# Nanobody variants against YjbR

The nanobody covers a patch of the Pseudonocardiaceae YjbR protein where strands present a partly hydrophobic floor, bordered by charged side chains and by loops bearing tryptophan and tyrosine. All structures and binding effects described here, however plausible, are computed predictions rather than measurements.

Target sequence: MVSAEDFRDLALNLLESEEVETWGHPTFRVGDKMFAAMDGDGHRATVKATPEEQEALIAAAPQTYAVADYVGRYGWVSVDLRVADPKEIAELVREAWRRTAPKRLVDRHDAAESRSVQ

Starting nanobody: QVQLQESGGGLVQAGGSLRLSCTTSGFTDSGYTMSWFRQAPGEEREFVGEIRVSSGSTRYADSVKGRFTISRDNAKNTFYLQMNSLKTEDTAVYYCARRPVFAGPSDEELYDPWGQGTQVTVSS

Predicted structure:
Amino acid sequence: MVSAEDFRDLALNLLESEEVETWGHPTFRVGDKMFAAMDGDGHRATVKATPEEQEALIAAAPQTYAVADYVGRYGWVSVDLRVADPKEIAELVREAWRRTAPKRLVDRHDAAESRSVQ
Amino acid sequence: QVQLQESGGGLVQAGGSLRLSCTTSGFTDSGYTMSWFRQAPGEEREFVGEIRVSSGSTRYADSVKGRFTISRDNAKNTFYLQMNSLKTEDTAVYYCARRPVFAGPSDEELYDPWGQGTQVTVSS
């Protein structure tokens, strides 16, 4: 189970990530590009992925993952946060951010993580 | 596949008015916003304004606020951009586009579809 607050924390801990509300929907952005969003009630999230990753996630856990509404044809995945595994979601959100952020920011993030592992 | 078609562009004198139409070929549900953009030669595409399909709520860029109005006729699957007090700076190709409500103006890759555009020319 991943609460809306937990999901928000996962997204906002990524370098230069910002939350922007668009028509009542929390969205998470880097460089003003969206990589994740939540439903208004916080029960589902929409996360950027690839068509191949989307298909694999749905096949492995169809109760948790689905084709995202509106943007699913681009590989975005819908996640039921009420039944999602926190470690899987943390990785999914990190990968979404990596696909969206400029390489410079990804490199800075990786360097900071290497120092903190010490 | 939903398609969008703009119409109503043309030549108008400064201070004049013009109404653009954006007709959709199919249903657009409440999870969408219909947006207007414009692009002058040599410039980046600029957000003009939008209307949320569910509520009819509108938002406008500061440069057009008070002069432009967006409306919808659900029975005709048509969205309008009413442009009043036109200035030469409003000269551009105008596009309508459909976007998910959670996408922002900068998420142009998530807009589906875009119209072909209609030219508006404002002469002095």
């Amino acid at each position: 189970m991943v609460s809306a607050e937990d999901f928000r924390d996962l997204a906002l801990n990524l370098l230069e990530s910002e939350e922007v509300e668009t028509w009542g929907h929390p969205t998470f952005r880097v460089g003003d590009k969206m990589f994740a969003a939540m439903d208004g009630d916080g029960h589902r999230a929409t996360v950027k992925a690839t068509p191949e990753e989307q298909e694999a996630l749905i096949a492995a856990a169809p109760q948790t993952y689905a084709v995202a509404d509106y943007v699913g044809r681009y590989g975005w995945v819908s996640v039921d946060l009420r039944v999602a595994d926190p470690k899987e979601i943390a990785e999914l959100v990190r990968e979404a951010w990596r696909r969206t952020a400029p390489k410079r920011l990804v490199d800075r993030h990786d360097a900071a993580e290497s120092r903190s592992v010490q | 596949q939903v398609q969008l078609q703009e119409s109503g562009g043309g030549l108008v004198q400064a201070g004049g008015s013009l109404r653009l139409s954006c007709t959709t070929s199919g249903f657009t549900d409440s999870g969408y916003t219909m947006s207007w953009f414009r692009q002058a030669p040599g410039e980046e595409r600029e957000f003009v304004g939008e209307i949320r399909v569910s509520s009819g709520s509108t938002r406008y860029a500061d440069s057009v606020k008070g002069r432009f109005t967006i409306s919808r006729d659900n029975a005709k699957n048509t969205f309008y951009l009413q442009m009043n007090s036109l200035k030469t700076e409003d000269t551009a190709v105008y596009y309508c586009a459909r976007r998910p409500v959670f996408a922002g103006p900068s998420d142009e890759e998530l807009y589906d579809p875009w119209g072909q555009g209609t030219q508006v020319t404002v002469s002095s």

Numbering is sequential along each chain. In the starting model, CDR1 meets target Y70, CDR2 gathers around target W23, and CDR3 spans the strands and neighbouring loops. Every substitution is in the binder and is made on the current lead, initially the starting design.

Round 1. D29→V and G31→V in CDR1, with D107→Q in CDR3, are predicted to weaken binding greatly. In the lead, D29 hydrogen-bonds to target Y70, which G31 only grazes, while D107 forms a salt bridge with target R29 and a hydrogen bond to the target's M34 backbone. The variant cannot be placed reliably. Losing either carboxylate could be responsible.

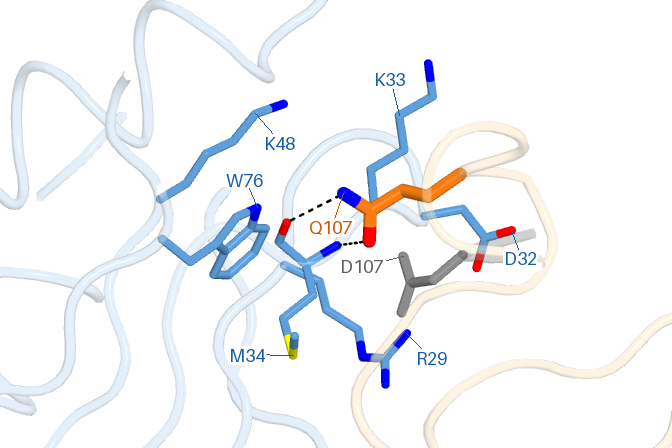
D107→Q near target R29, K33 and M34, with the old side chain gray, the new one orange and target residues blue. The close-ups each come from a single predicted structure, whose polar contacts are dashed; only those that persist from model to model count as bonds in the text.

Round 2. S106→G in CDR3 is predicted to be tolerated, and the lead stays. Serine's packing and hydrogen bond with target D32 disappear, but the backbone hydrogen bond to target K33 survives, suggesting that the side chain contributes little here.

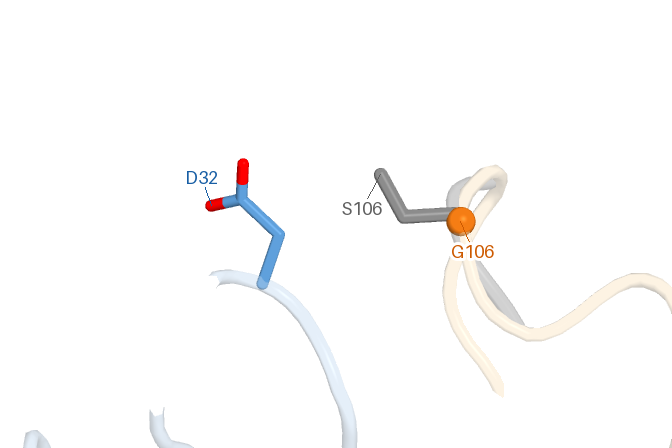
S106→G beside target D32.

Round 3. R52→L in CDR2 is predicted to strengthen binding and is carried forward. Arginine lies against target W23 and hydrogen-bonds to its backbone. Leucine keeps only the packing, and binder V101 loses touch with that tryptophan. A compact, uncharged side chain may suit the indole well enough to outweigh these losses.

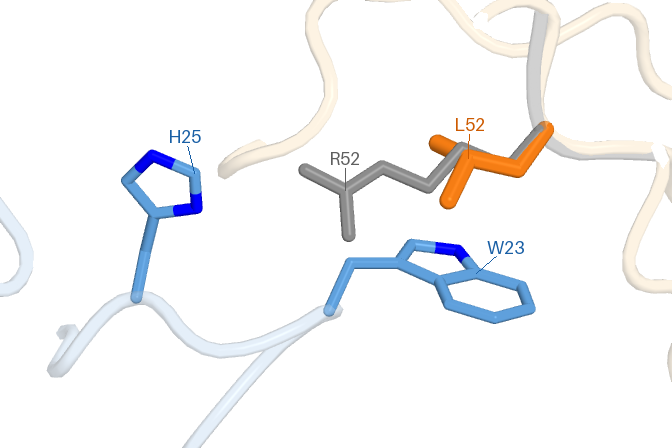
R52→L with target W23 and H25.

Round 4. For P100→M in CDR3, the predicted effect is strongly negative. Proline rests against target Y70, whereas the methionine variant yields no dependable model of the complex. Proline restricts the backbone, so it may hold the loop in a shape that a flexible methionine cannot maintain.

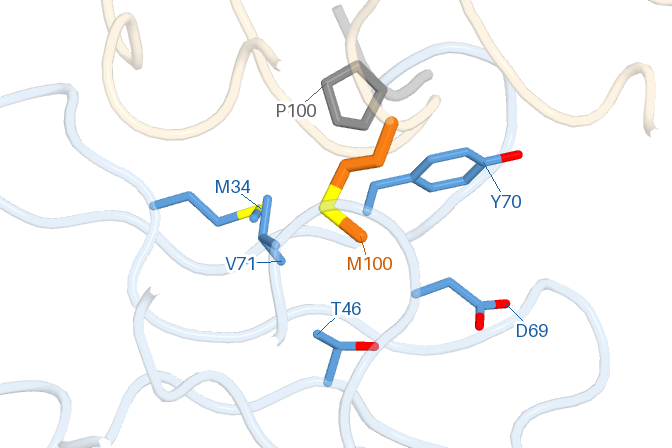
P100→M near target M34, Y70 and V71.

Round 5. G31→N in CDR1 is predicted to be damaging. A glancing contact with target Y70 becomes a backbone hydrogen bond, and CDR3 gains some packing. However, binder D29 and T33 stop packing against target Y70 and W23, respectively, and binder F102 loses its backbone hydrogen bond to target R29. Replacing glycine appears to shift how the whole binder sits.

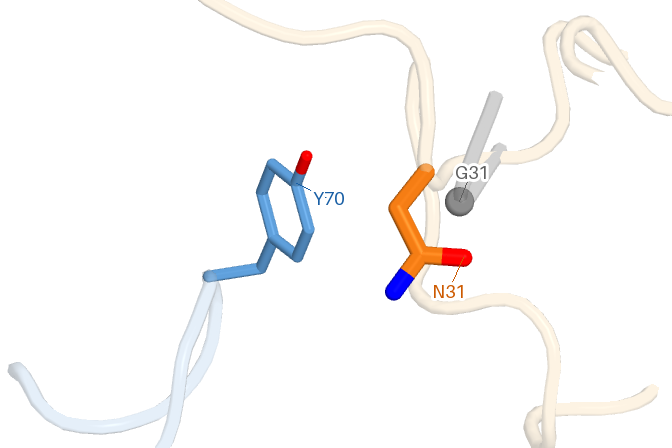
G31→N beside target Y70.

Round 6. The predicted effect of S57→Y in CDR2 is neutral, so serine stays. Both residues lie against target W23. Added contacts elsewhere, including binder V101 with that tryptophan and binder Y111 with target Y74, bring no evident benefit. The position seems to have room for a ring without needing one.

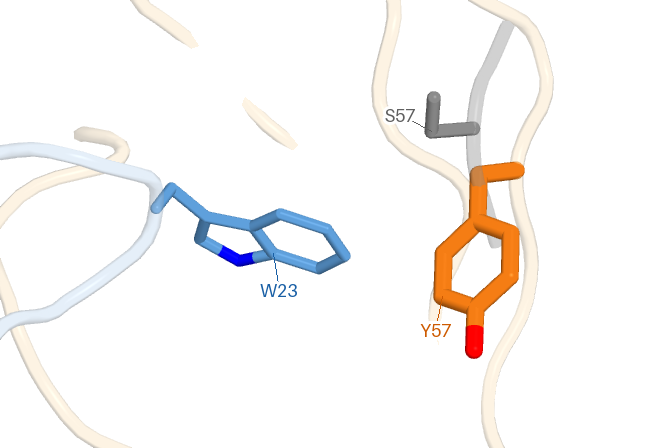
S57→Y beside target W23.

Round 7. R99→V in CDR3 is predicted to be advantageous and joins the current lead. Arginine only brushes target T22 and W23, and valine makes no lasting target contact. Binder Y111 gains a backbone hydrogen bond to target Y74, while binder F102 leaves target Y70. The benefit is probably indirect, perhaps through the loop shape that a β-branched residue favors.

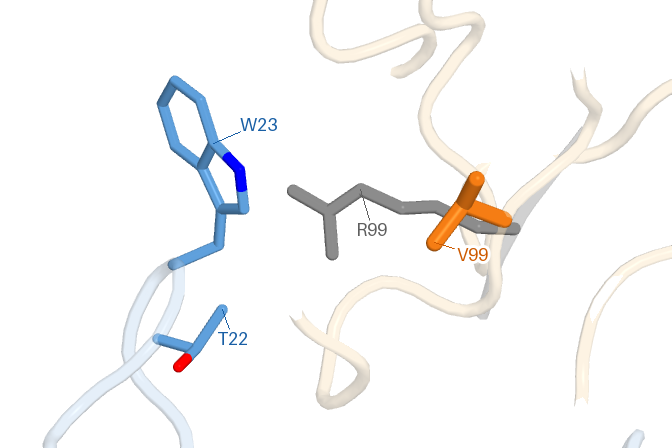
R99→V near target T22 and W23.

Round 8. L110→V in CDR3 is predicted to leave binding about the same and is not kept. The shorter valine still reaches leucine's hydrophobic partners, target V71, Y74 and W76. Binder S106 gains a hydrogen bond to target D32 and binder E109 a salt bridge to target K48, which may offset the lost bulk.

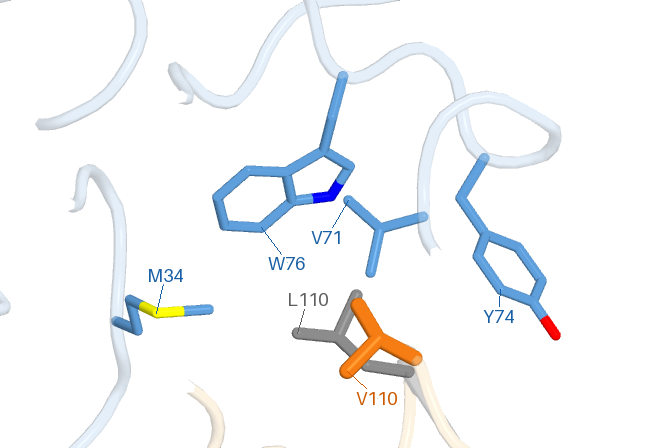
L110→V among target M34, V71, Y74 and W76.

Round 9. F102→W in CDR3 is predicted to weaken binding sharply. Tryptophan retains the packing against target M34 and V71 and adds target A37, but the backbone hydrogen bond to target R29 is lost. The larger ring may fit against the strands only by displacing the binder's main chain.

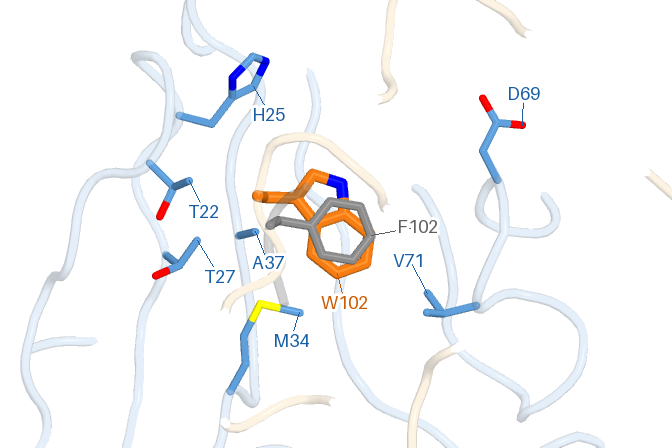
F102→W among target H25, M34, A37 and V71.

Round 10. Together, F102→L, E108→R and Y111→A in CDR3 have a positive predicted effect, and all are carried forward. Leucine keeps the contact with target M34 and the backbone bond to target R29, trading target V71 for H25, A37 and T46 on the strands. Position 108 has no stable target contact before or after, and A111 gives up the backbone bond to target Y74. A better fit of leucine is plausible, but its share is not isolated.

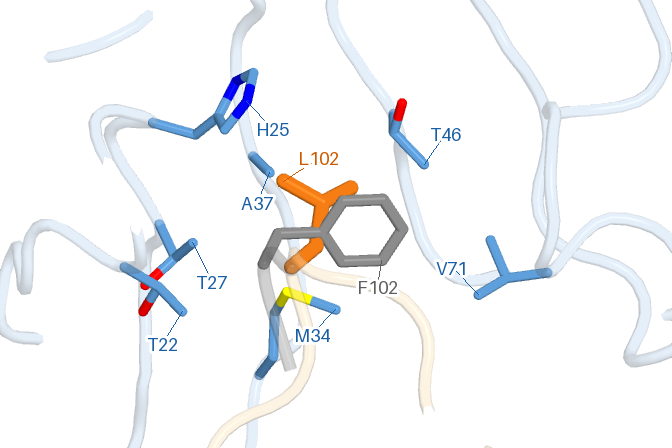
F102→L among target H25, M34, A37 and T46.

Round 11. G31→N and T33→V in CDR1, with S106→A in CDR3, are predicted to be very damaging. N31 now lies against target Y70, while V33 and A106 preserve their predecessors' contacts. Binder D29, however, loses its hold on target Y70, and binder E50 its hydrogen bond to target W23. G31→N is a suspect, being unfavorable alone, though the others may contribute.

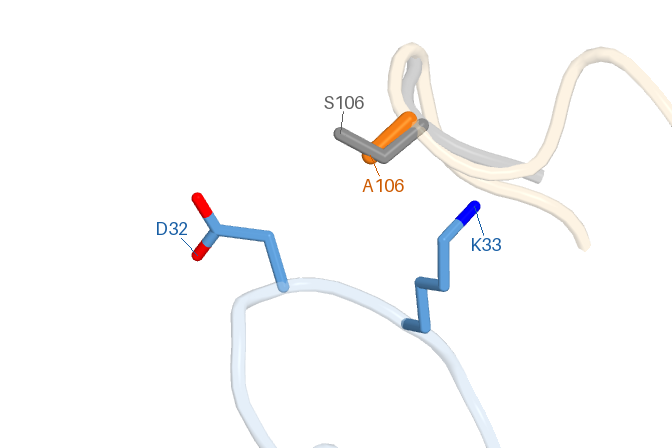
S106→A beside target D32 and K33.

Round 12. A111→F in CDR3 is predicted to be tolerated, leaving the lead unchanged. The backbone hydrogen bond to target Y74 returns, while binder E50 loses its hydrogen bond to target W23. An aromatic side chain seems to offer no net advantage at this position.

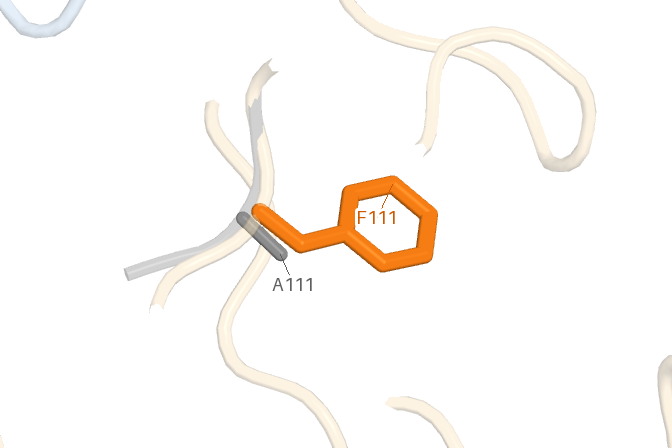
A111→F, with no target residue close enough to be drawn.

Round 13. Combining G31→N in CDR1 with V99→I and V101→Y in CDR3 is predicted to weaken binding greatly. N31 packs against and hydrogen-bonds to target Y70, and position 99 still has no steady partner. Y101 exchanges target W23 for target H25 and Y70, and binder E50 loses its hydrogen bond to the tryptophan. A looser grip there, or the loss of glycine again, could explain the result.

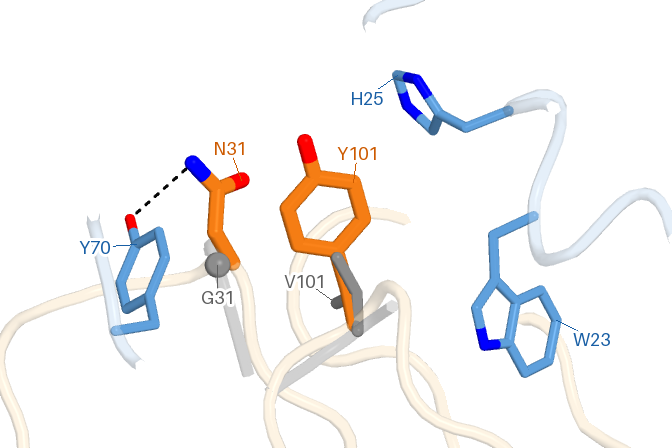
V101→Y and G31→N with target W23, H25 and Y70.

Round 14. L110→V, tried again on the current lead, has a strongly negative predicted effect. Leucine still nestles against target V71, Y74 and W76, but the valine variant now has no trustworthy bound arrangement. Only the round 10 substitutions separate this background from that of round 8, so they may have made the loop more dependent on leucine's reach.

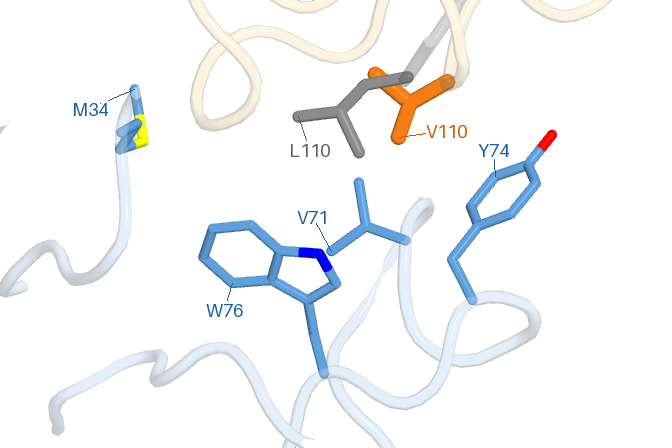
L110→V with target M34, V71, Y74 and W76.

Round 15. Y32→D in CDR1 is predicted to weaken binding. The binder's tyrosine leans on target Y70, whereas aspartate finds no steady partner. Binder D29 also lets go of that ring, although binder V101 gains contact with it. A short carboxylate probably cannot replace the aromatic surface, and it may repel binder D29.

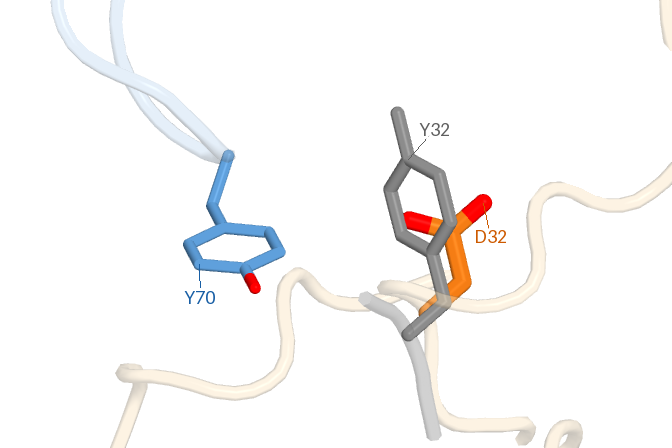
Y32→D beside target Y70.

Round 16. L52→I in CDR2, with L102→V and S106→E in CDR3, is predicted to be severely damaging. No reliable complex emerges, so the cause is uncertain. The β-branched replacements may fit poorly where the leucines meet target W23 and the strands, and glutamate would bring a negative charge close to target D32.

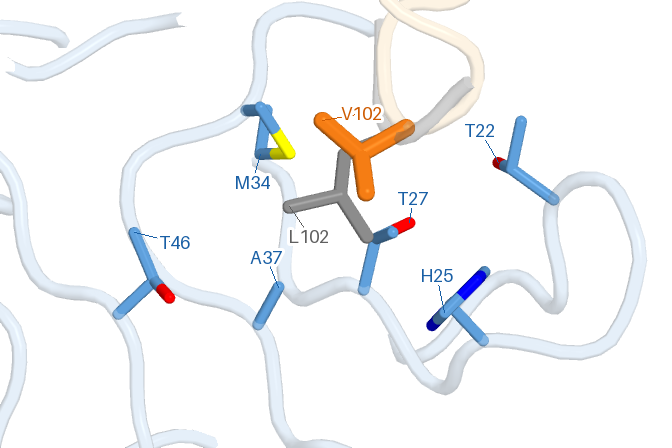
L102→V among target H25, M34, A37 and T46.

Round 17. For R59→K in CDR2 with L102→H and A103→V in CDR3, the predicted effect is negative. Lysine keeps the packing against target W23, and position 103 still only skims the target. Histidine retains leucine's contacts except target T46, while binder P100 loses target V71. A polar ring may suit the floor less well than leucine, though these substitutions are not tested separately.

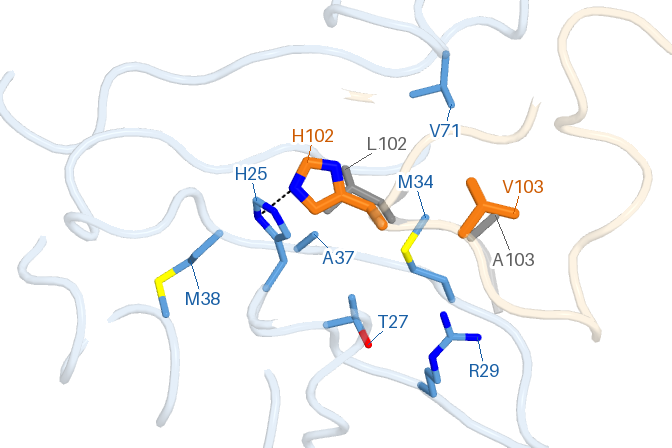
L102→H and A103→V near target H25, R29, M34 and A37.

The best design overall comes from round 10 and carries R52→L, R99→V, F102→L, E108→R and Y111→A. It is predicted to bind far better than the start, with moderate confidence in the modelled interface.

Final nanobody: QVQLQESGGGLVQAGGSLRLSCTTSGFTDSGYTMSWFRQAPGEEREFVGEILVSSGSTRYADSVKGRFTISRDNAKNTFYLQMNSLKTEDTAVYYCARVPVLAGPSDRELADPWGQGTQVTVSS

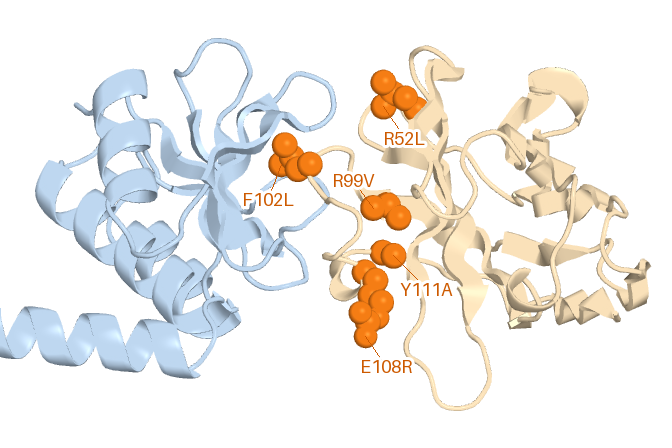
The whole final complex, with the target pale blue, the binder pale orange and side chains that differ from the start as orange spheres.

The predictions favor a binder that covers both aromatic loop regions and the strands between them. Target W23 suits hydrophobic contact from binder L52 and V101, with a hydrogen bond from binder E50. Target Y70 is held by the binder's D29 carboxylate, Y32 ring and rigid P100. On the strands, the favored design places a medium aliphatic side chain, binder L102, whose backbone bonds to target R29. Binder L110 covers target V71, Y74 and W76, while the binder's acidic D107, E109 and D112 pair with target R29, K33 and R73, although no round isolates those salt bridges.

Elsewhere in the binder, the predictions prefer valine to arginine at 99 and allow some latitude at 57, 106 and 111. They argue against asparagine in place of G31, aspartate at 32, methionine at 100, tryptophan at 102 and, in the final background, shortening L110 to valine.